Designing a minibinder for inorganic polyphosphate/ATP-NAD kinase

The target is inorganic polyphosphate/ATP-NAD kinase from Gammaproteobacteria, possibly a single domain of it.

Target sequence: MKYEKLNVWKTSFDLCKRTYISVQHIQDYSFRDQIRRSSISIPSNIAEGVERNSPKETAYFLNIAKGSVGELKTQLMLARELDYLPKSICDELCASCEDIGRILGALITKHKAQL

Starting binder: MLSDAEIQARLDELVTAVRNITEEDFGDIRRRMAELARDAGISLQDVFEIVVEALIRRERREAAQ

Co-folded model of the target and the binder:
Amino acid sequence: MKYEKLNVWKTSFDLCKRTYISVQHIQDYSFRDQIRRSSISIPSNIAEGVERNSPKETAYFLNIAKGSVGELKTQLMLARELDYLPKSICDELCASCEDIGRILGALITKHKAQL
Amino acid sequence: MLSDAEIQARLDELVTAVRNITEEDFGDIRRRMAELARDAGISLQDVFEIVVEALIRRERREAAQ
Repeated sequence: MKYEKLNVWKTSFDLCKRTYISVQHIQDYSFRDQIRRSSISIPSNIAEGVERNSPKETAYFLNIAKGSVGELKTQLMLARELDYLPKSICDELCASCEDIGRILGALITKHKAQL
Repeated sequence: MLSDAEIQARLDELVTAVRNITEEDFGDIRRRMAELARDAGISLQDVFEIVVEALIRRERREAAQ
């Protein structure tokens, strides 16, 4: 149903906003920009998938979004290791990545079952 | 060609729409973002980035009041 894709989009957009704010003071600008790019790619690709007429195309864009979730989670874990972010903030954002990734995985499977 | 003023006006409308997004208007908002990206000669991801930044600025202004 469309409401499931809207809900995960809203959650991913919120994750993107929280990520933008959390990393705004990181002085390693190349790293900060990479994190921001990964975070915005999630809701952007979900939005691309929402209006597709084909389950194959929807699954394609949702799979790109899921890859970006994994990339963002990896970058956040590295930010913690480099002391760029407090542990509590990294843990909170990573937990959101995990939740969104599970939802995207389920939606991808659901759309592929229609093929 | 869109002027800077036209682009800014459409961005302001998008920011407002995203804040109040419903299931019924989600597809329309996505389509309007894609149209702005095409008309402004930038990527859809660039439009999302600009909208996110504008939302953060607006929320900060509102929280400071």

All structures and binding effects described here are computed predictions, not measurements.

1. Is the binder mutation Q45G worth synthesizing for tighter binding? No, it is predicted to bind worse. Q45, in the binder's third helix, rests against target I40, while the glycine variant cannot be placed reliably on the target. Glycine removes the side chain and tends to loosen helices, and either effect could be responsible. The starting design remains the template, the best version so far.

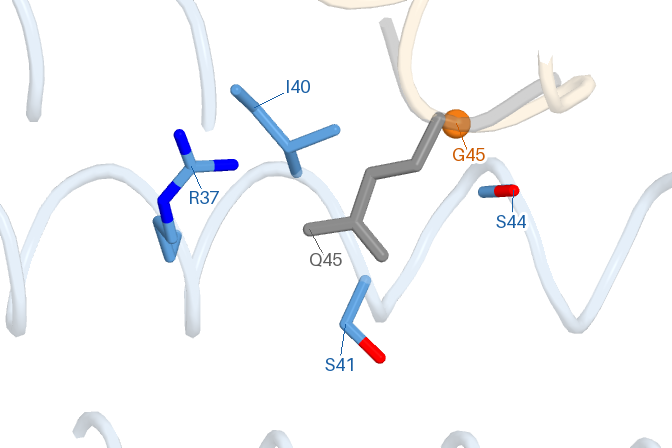
Q45G near target R37, I40, S41 and S44, with the old side chain gray, the new one orange and target residues blue. Dashes in these pictures mark polar contacts in a single prediction; the text goes by what most predictions agree on, which may be fewer bonds.

2. Is I21Q with E49W affinity-enhancing, affinity-reducing or neutral? Affinity-reducing, by prediction. In the template, loop residue I21 lies against target W9 and K10, and E49 in helix 3 meets target I40. The variant has no dependable bound structure. A polar glutamine may suit W9 poorly, or the new tryptophan may be too bulky, but this round cannot separate the two. Both are dropped.

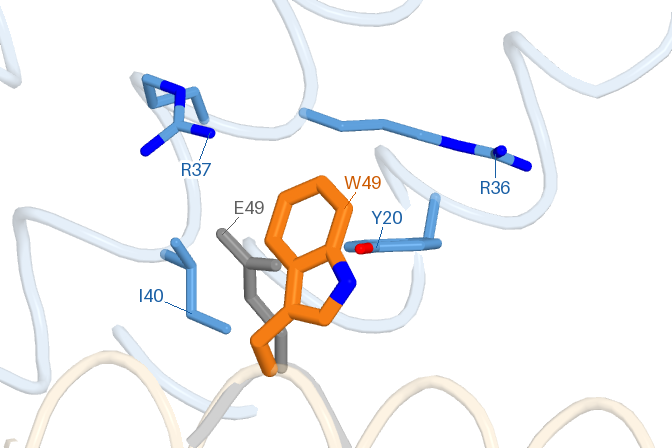
E49W with target Y20, R36, R37 and I40.

3. Would E59K bind better or worse than the template? Worse, the prediction says, so E59 stays. This helix 3 glutamate forms a salt bridge with target K17, whereas lysine only grazes target I21. Contacts shift elsewhere too, and binder R30 loses its bridge to target E48. Replacing an attractive charge pair with two positive charges is the likely cost.

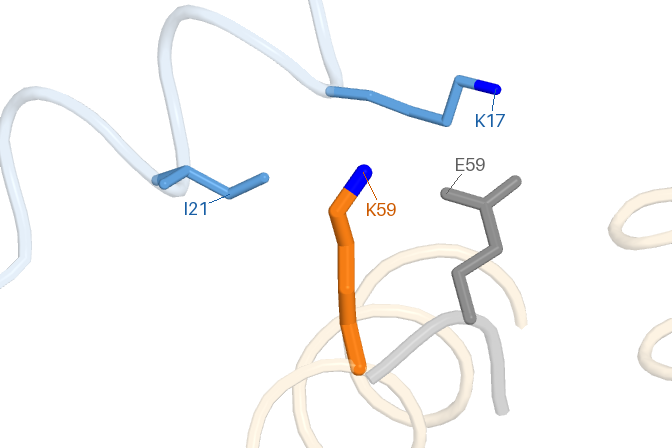
E59K with target K17 and I21.

4. Suppose E49R were introduced: what would happen to binding? It is predicted to improve. Both side chains lean on target I40, while neighboring binder F48 trades target I40 for P43. Arginine makes no new salt bridge, and the contacts offer no clear explanation. E49R joins the template.

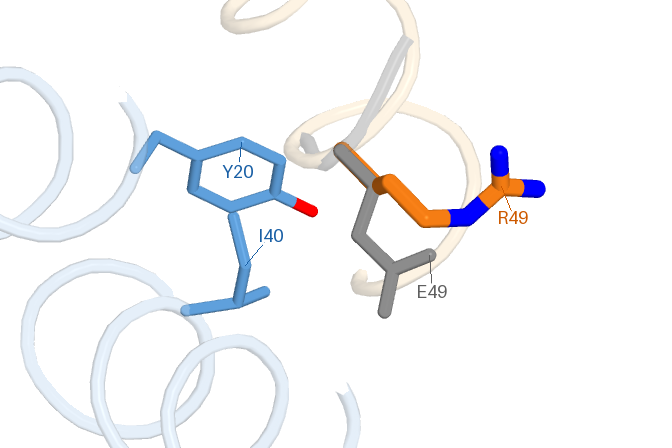
E49R with target Y20 and I40.

5. Which word fits the predicted binding of R30L, stronger or weaker? Neither; it is about equal. R30, in helix 2, touches target A47 and E51 and pairs with the charge of E51. Leucine instead nestles against target W9, A47 and V50, so hydrophobic contact may offset the lost salt bridge. The template keeps R30.

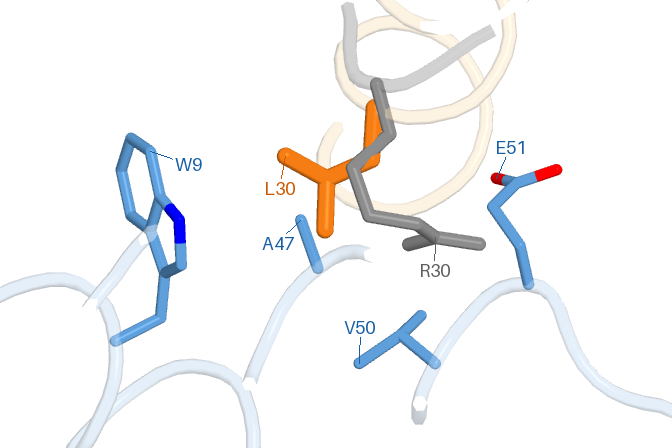
R30L with target W9, A47, V50 and E51.

6. How does L11A look for binding? Very promising: predicted binding improves greatly. Neither leucine nor alanine at this helix 1 position keeps in contact with the target, although binder F48 regains target I40. The effect is presumably indirect, perhaps because a smaller side chain lets the binder's helices settle differently. L11A is carried forward.

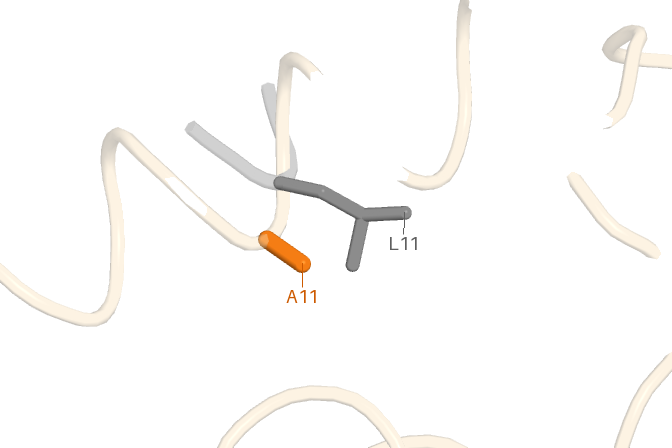
L11A, with no target residue close enough to be drawn.

7. Is T16S with E23G worth making if the goal is tighter binding? No, it is expected to bind worse. Binder position 16, in helix 1, has no lasting target contact either way. E23, in helix 2, lies against target Y3 and L6, and glycine gives up both. That loss is a plausible cause, though T16S may contribute. Neither is kept.

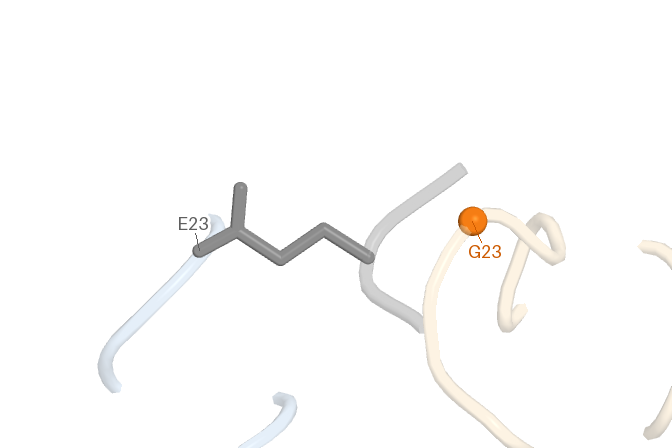
E23G, with the old binder laid onto the new pose and no target residue near enough to be drawn.

8. Does V18I enhance affinity, reduce it or leave it alone? It is predicted to be neutral. Valine and isoleucine at this helix 1 site both sit against the rings of target W9 and F13. The aromatic patch seems to accept an extra carbon without rewarding it, and the template is unchanged.

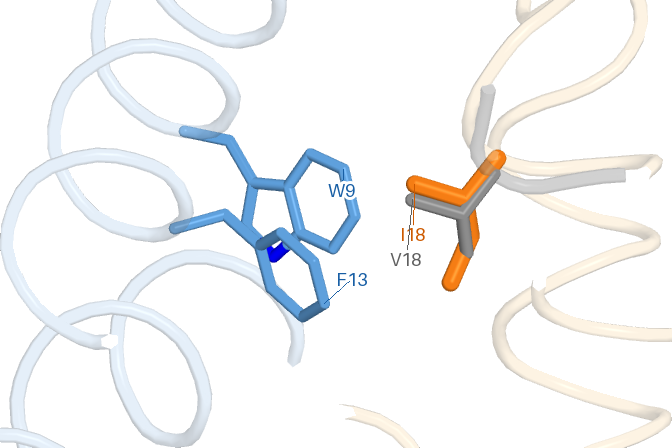
V18I with target W9 and F13.

9. Would R60L bind better or worse than the template? Worse, as modelled. R60, late in helix 3, hydrogen-bonds to target Q24. Leucine's side chain cannot make that bond and finds no stable partner in its place, which probably explains the decline. R60 stays.

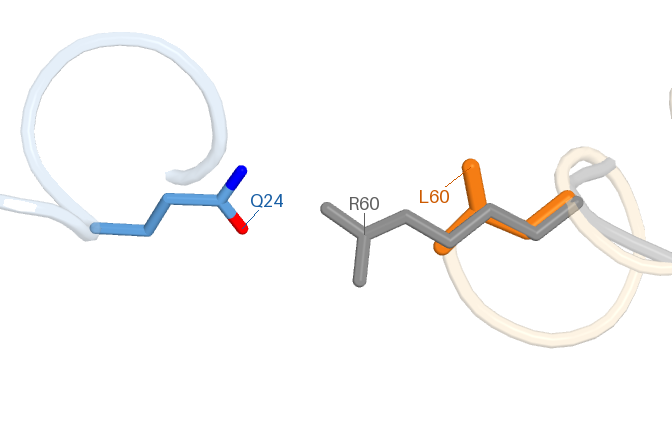
R60L with target Q24.

10. If V18K were introduced, what would become of binding? It is predicted to weaken sharply. Lysine loses valine's hold on target W9 and F13. Binder I21 also parts from target L6 and W9, and binder E23 from L6, although binder R30 gains a salt bridge to target E51. A charge at this hydrophobic site appears to unsettle the surrounding patch, and the mutation is dropped.

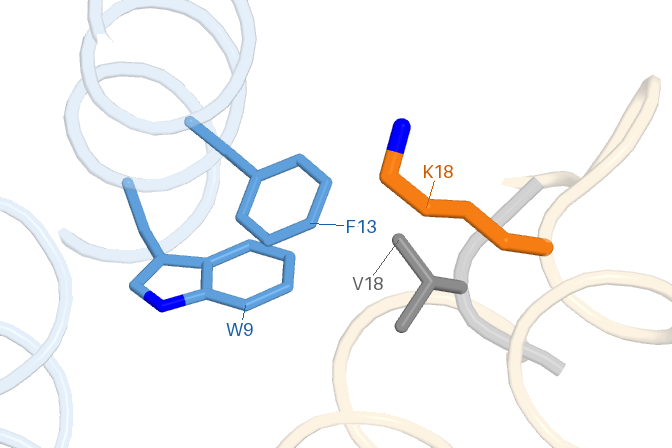
V18K with target W9 and F13.

11. Stronger or weaker: which describes V18I with R30V? Stronger, by prediction. Binder I18 keeps target W9 and F13. V30 retains arginine's contacts with target A47 and E51 without its salt bridge to E48, and binder F26 gains target K5. Since V18I alone is neutral in round 8, the gain seems to come from R30V, by itself or in partnership with I18. Leucine at 30 is neutral on an earlier template, so compact shape may matter more than hydrophobicity alone. Both mutations enter the template.

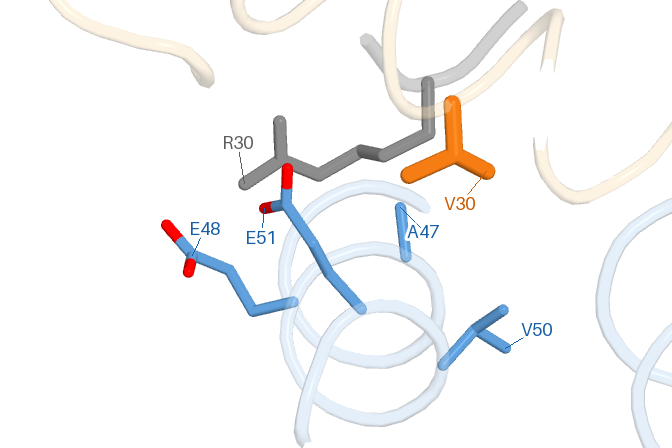
R30V with target A47, E48, V50 and E51.

12. How does E59Y look? Very poor; computed binding deteriorates greatly. Binder E59 lies along target K17 and forms a salt bridge with it, while tyrosine holds no consistent contact. Together with round 3, this suggests that the negative charge matters here, and E59 is retained.

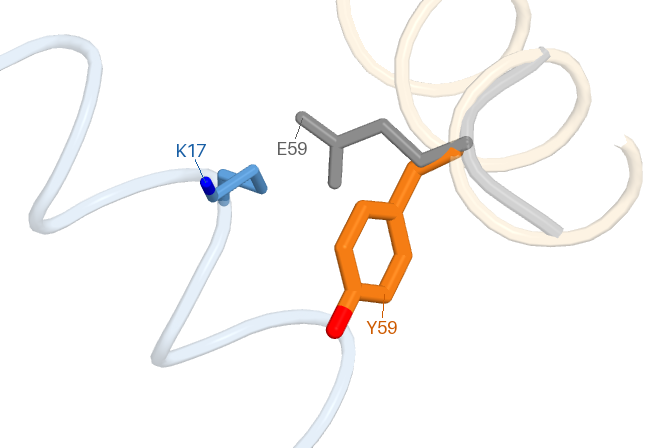
E59Y with target K17.

13. Would T22F with R49L be worth synthesizing? No, it is predicted to bind far worse. In the binder's loop, T22 only brushes target L6, whereas phenylalanine presses on L6 and K10. L49 likewise sits more firmly than arginine on target Y20 and I40, and new polar contacts form with target R37 and Y20. However, binder E23, F26 and V52 lose target Y3, K5 and C16, respectively. The local gains may come at the expense of the wider fit, but neither mutation can be singled out. Both are discarded.

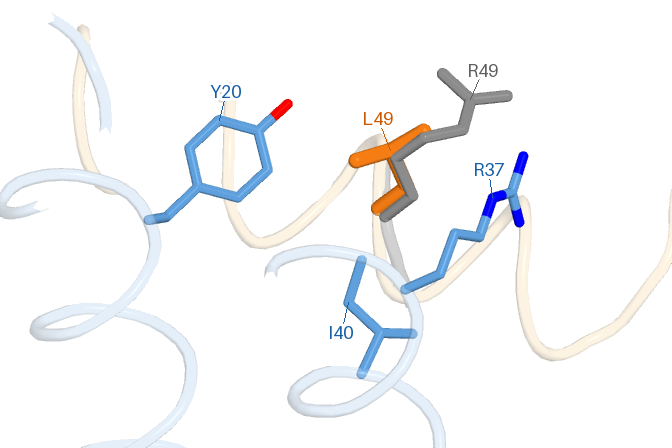
R49L with target Y20, R37 and I40.

14. Which category suits F48Q: enhancing, reducing or neutral? Strongly affinity-reducing, in the prediction. From helix 3, F48 reaches target W9, F13, I40, P43, S44 and A47. Glutamine keeps only P43 and S44, adding a hydrogen bond to the P43 backbone. That bond is apparently a poor substitute for a ring's broad hydrophobic surface, so F48 stays.

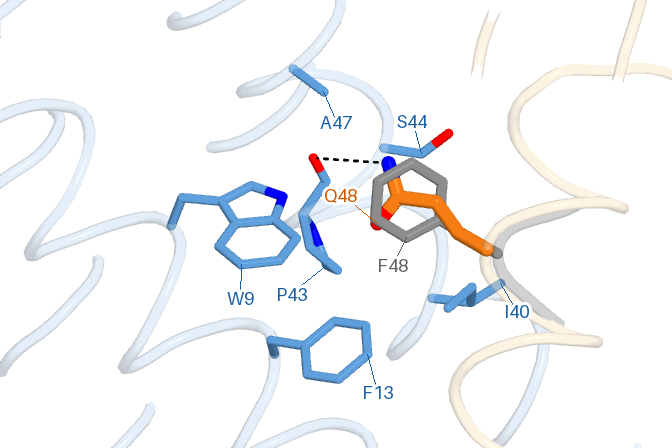
F48Q with target W9, F13, I40, P43, S44 and A47.

15. Would F48Y bind better or worse than the template? Neither; predicted binding is about the same. Tyrosine preserves the ring's contacts except for target A47, and it hydrogen-bonds to target W9. Set beside round 14, this suggests that the ring matters more than an added hydrogen bond. The template keeps phenylalanine.

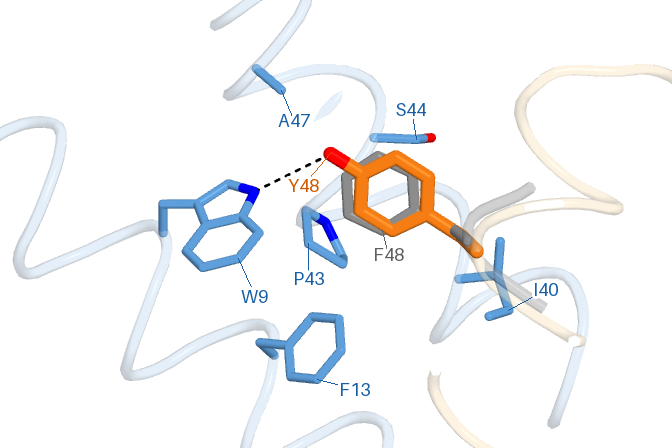
F48Y with target W9, F13, I40, P43, S44 and A47.

16. Suppose I18L and A34G were introduced together: what would binding do? It is expected to weaken greatly. Binder L18 still meets target W9 and F13, and position 34, in helix 2, has no persistent target contact before or after. Binder F26 loses target K5, which hardly explains so large a drop. Glycine may destabilize the helix, or leucine may fit less well. Neither is adopted.

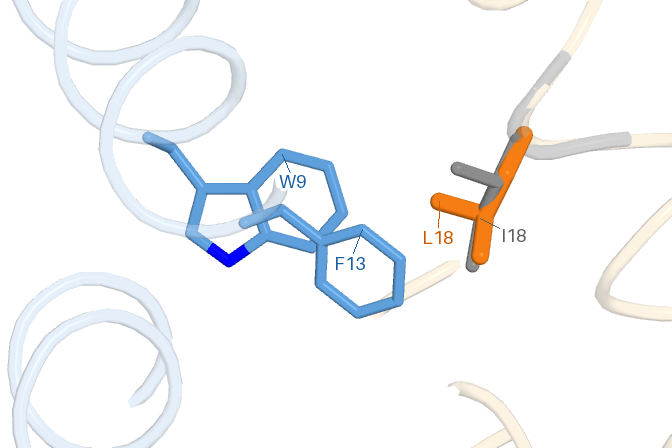
I18L with target W9 and F13.

17. Is binding stronger or weaker with D25S and M33A? Stronger, as computed. Both lie in helix 2, and neither position engages the target steadily in either version. Elsewhere, binder Q45 gains target S44 and binder V52 gains target K17, while binder F48 loses target F13 and P43. The binder may seat itself differently, but the contacts do not show why that helps or which mutation is responsible. Both are kept.

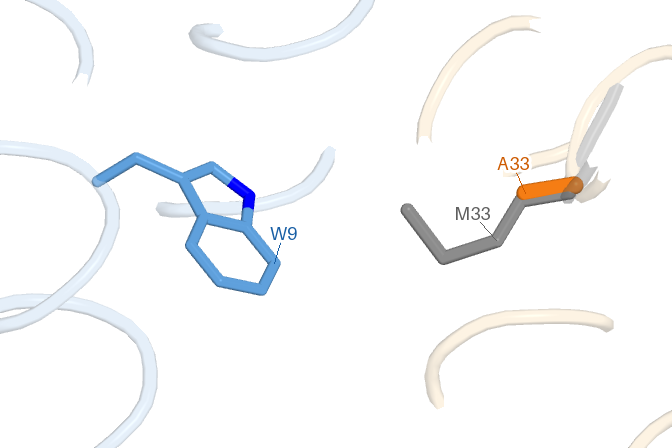
M33A with target W9.

The best design overall carries L11A, V18I, D25S, R30V, M33A and E49R, and it is predicted to bind far better than the start.

Final binder: MLSDAEIQARADELVTAIRNITEESFGDIVRRAAELARDAGISLQDVFRIVVEALIRRERREAAQ

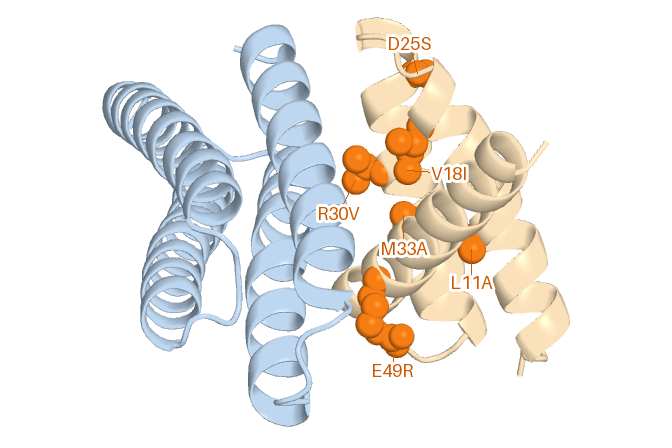
The whole final complex, with the target pale blue, the binder pale orange and side chains that differ from the start as orange spheres.

What does this target want from a binder? The predictions favor hydrophobic cover around target W9 and F13, with valine or isoleucine at binder position 18 and phenylalanine or tyrosine at 48. Binder I21, F26, V52 and I56 extend that surface, although none is varied on its own. At binder position 30, facing target A47 and E51, a compact valine is favored alongside I18.

Around this core, the predictions favor binder E59 opposite target K17, R60 for its hydrogen bond to target Q24, and Q45 and R49 near target I40. They also reward smaller side chains at some binder sites with no steady target contact: alanine at 11, and serine at 25 together with alanine at 33.

They disfavor lysine at binder position 18, glutamine in place of the ring at 48, and loss of the polar pairings at 59 and 60. Every variant that puts glycine in a helix also fares worse, though only Q45G tests this alone. Added hydrophobic bulk deserves caution too, since a variant can gain contacts locally and still lose predicted affinity.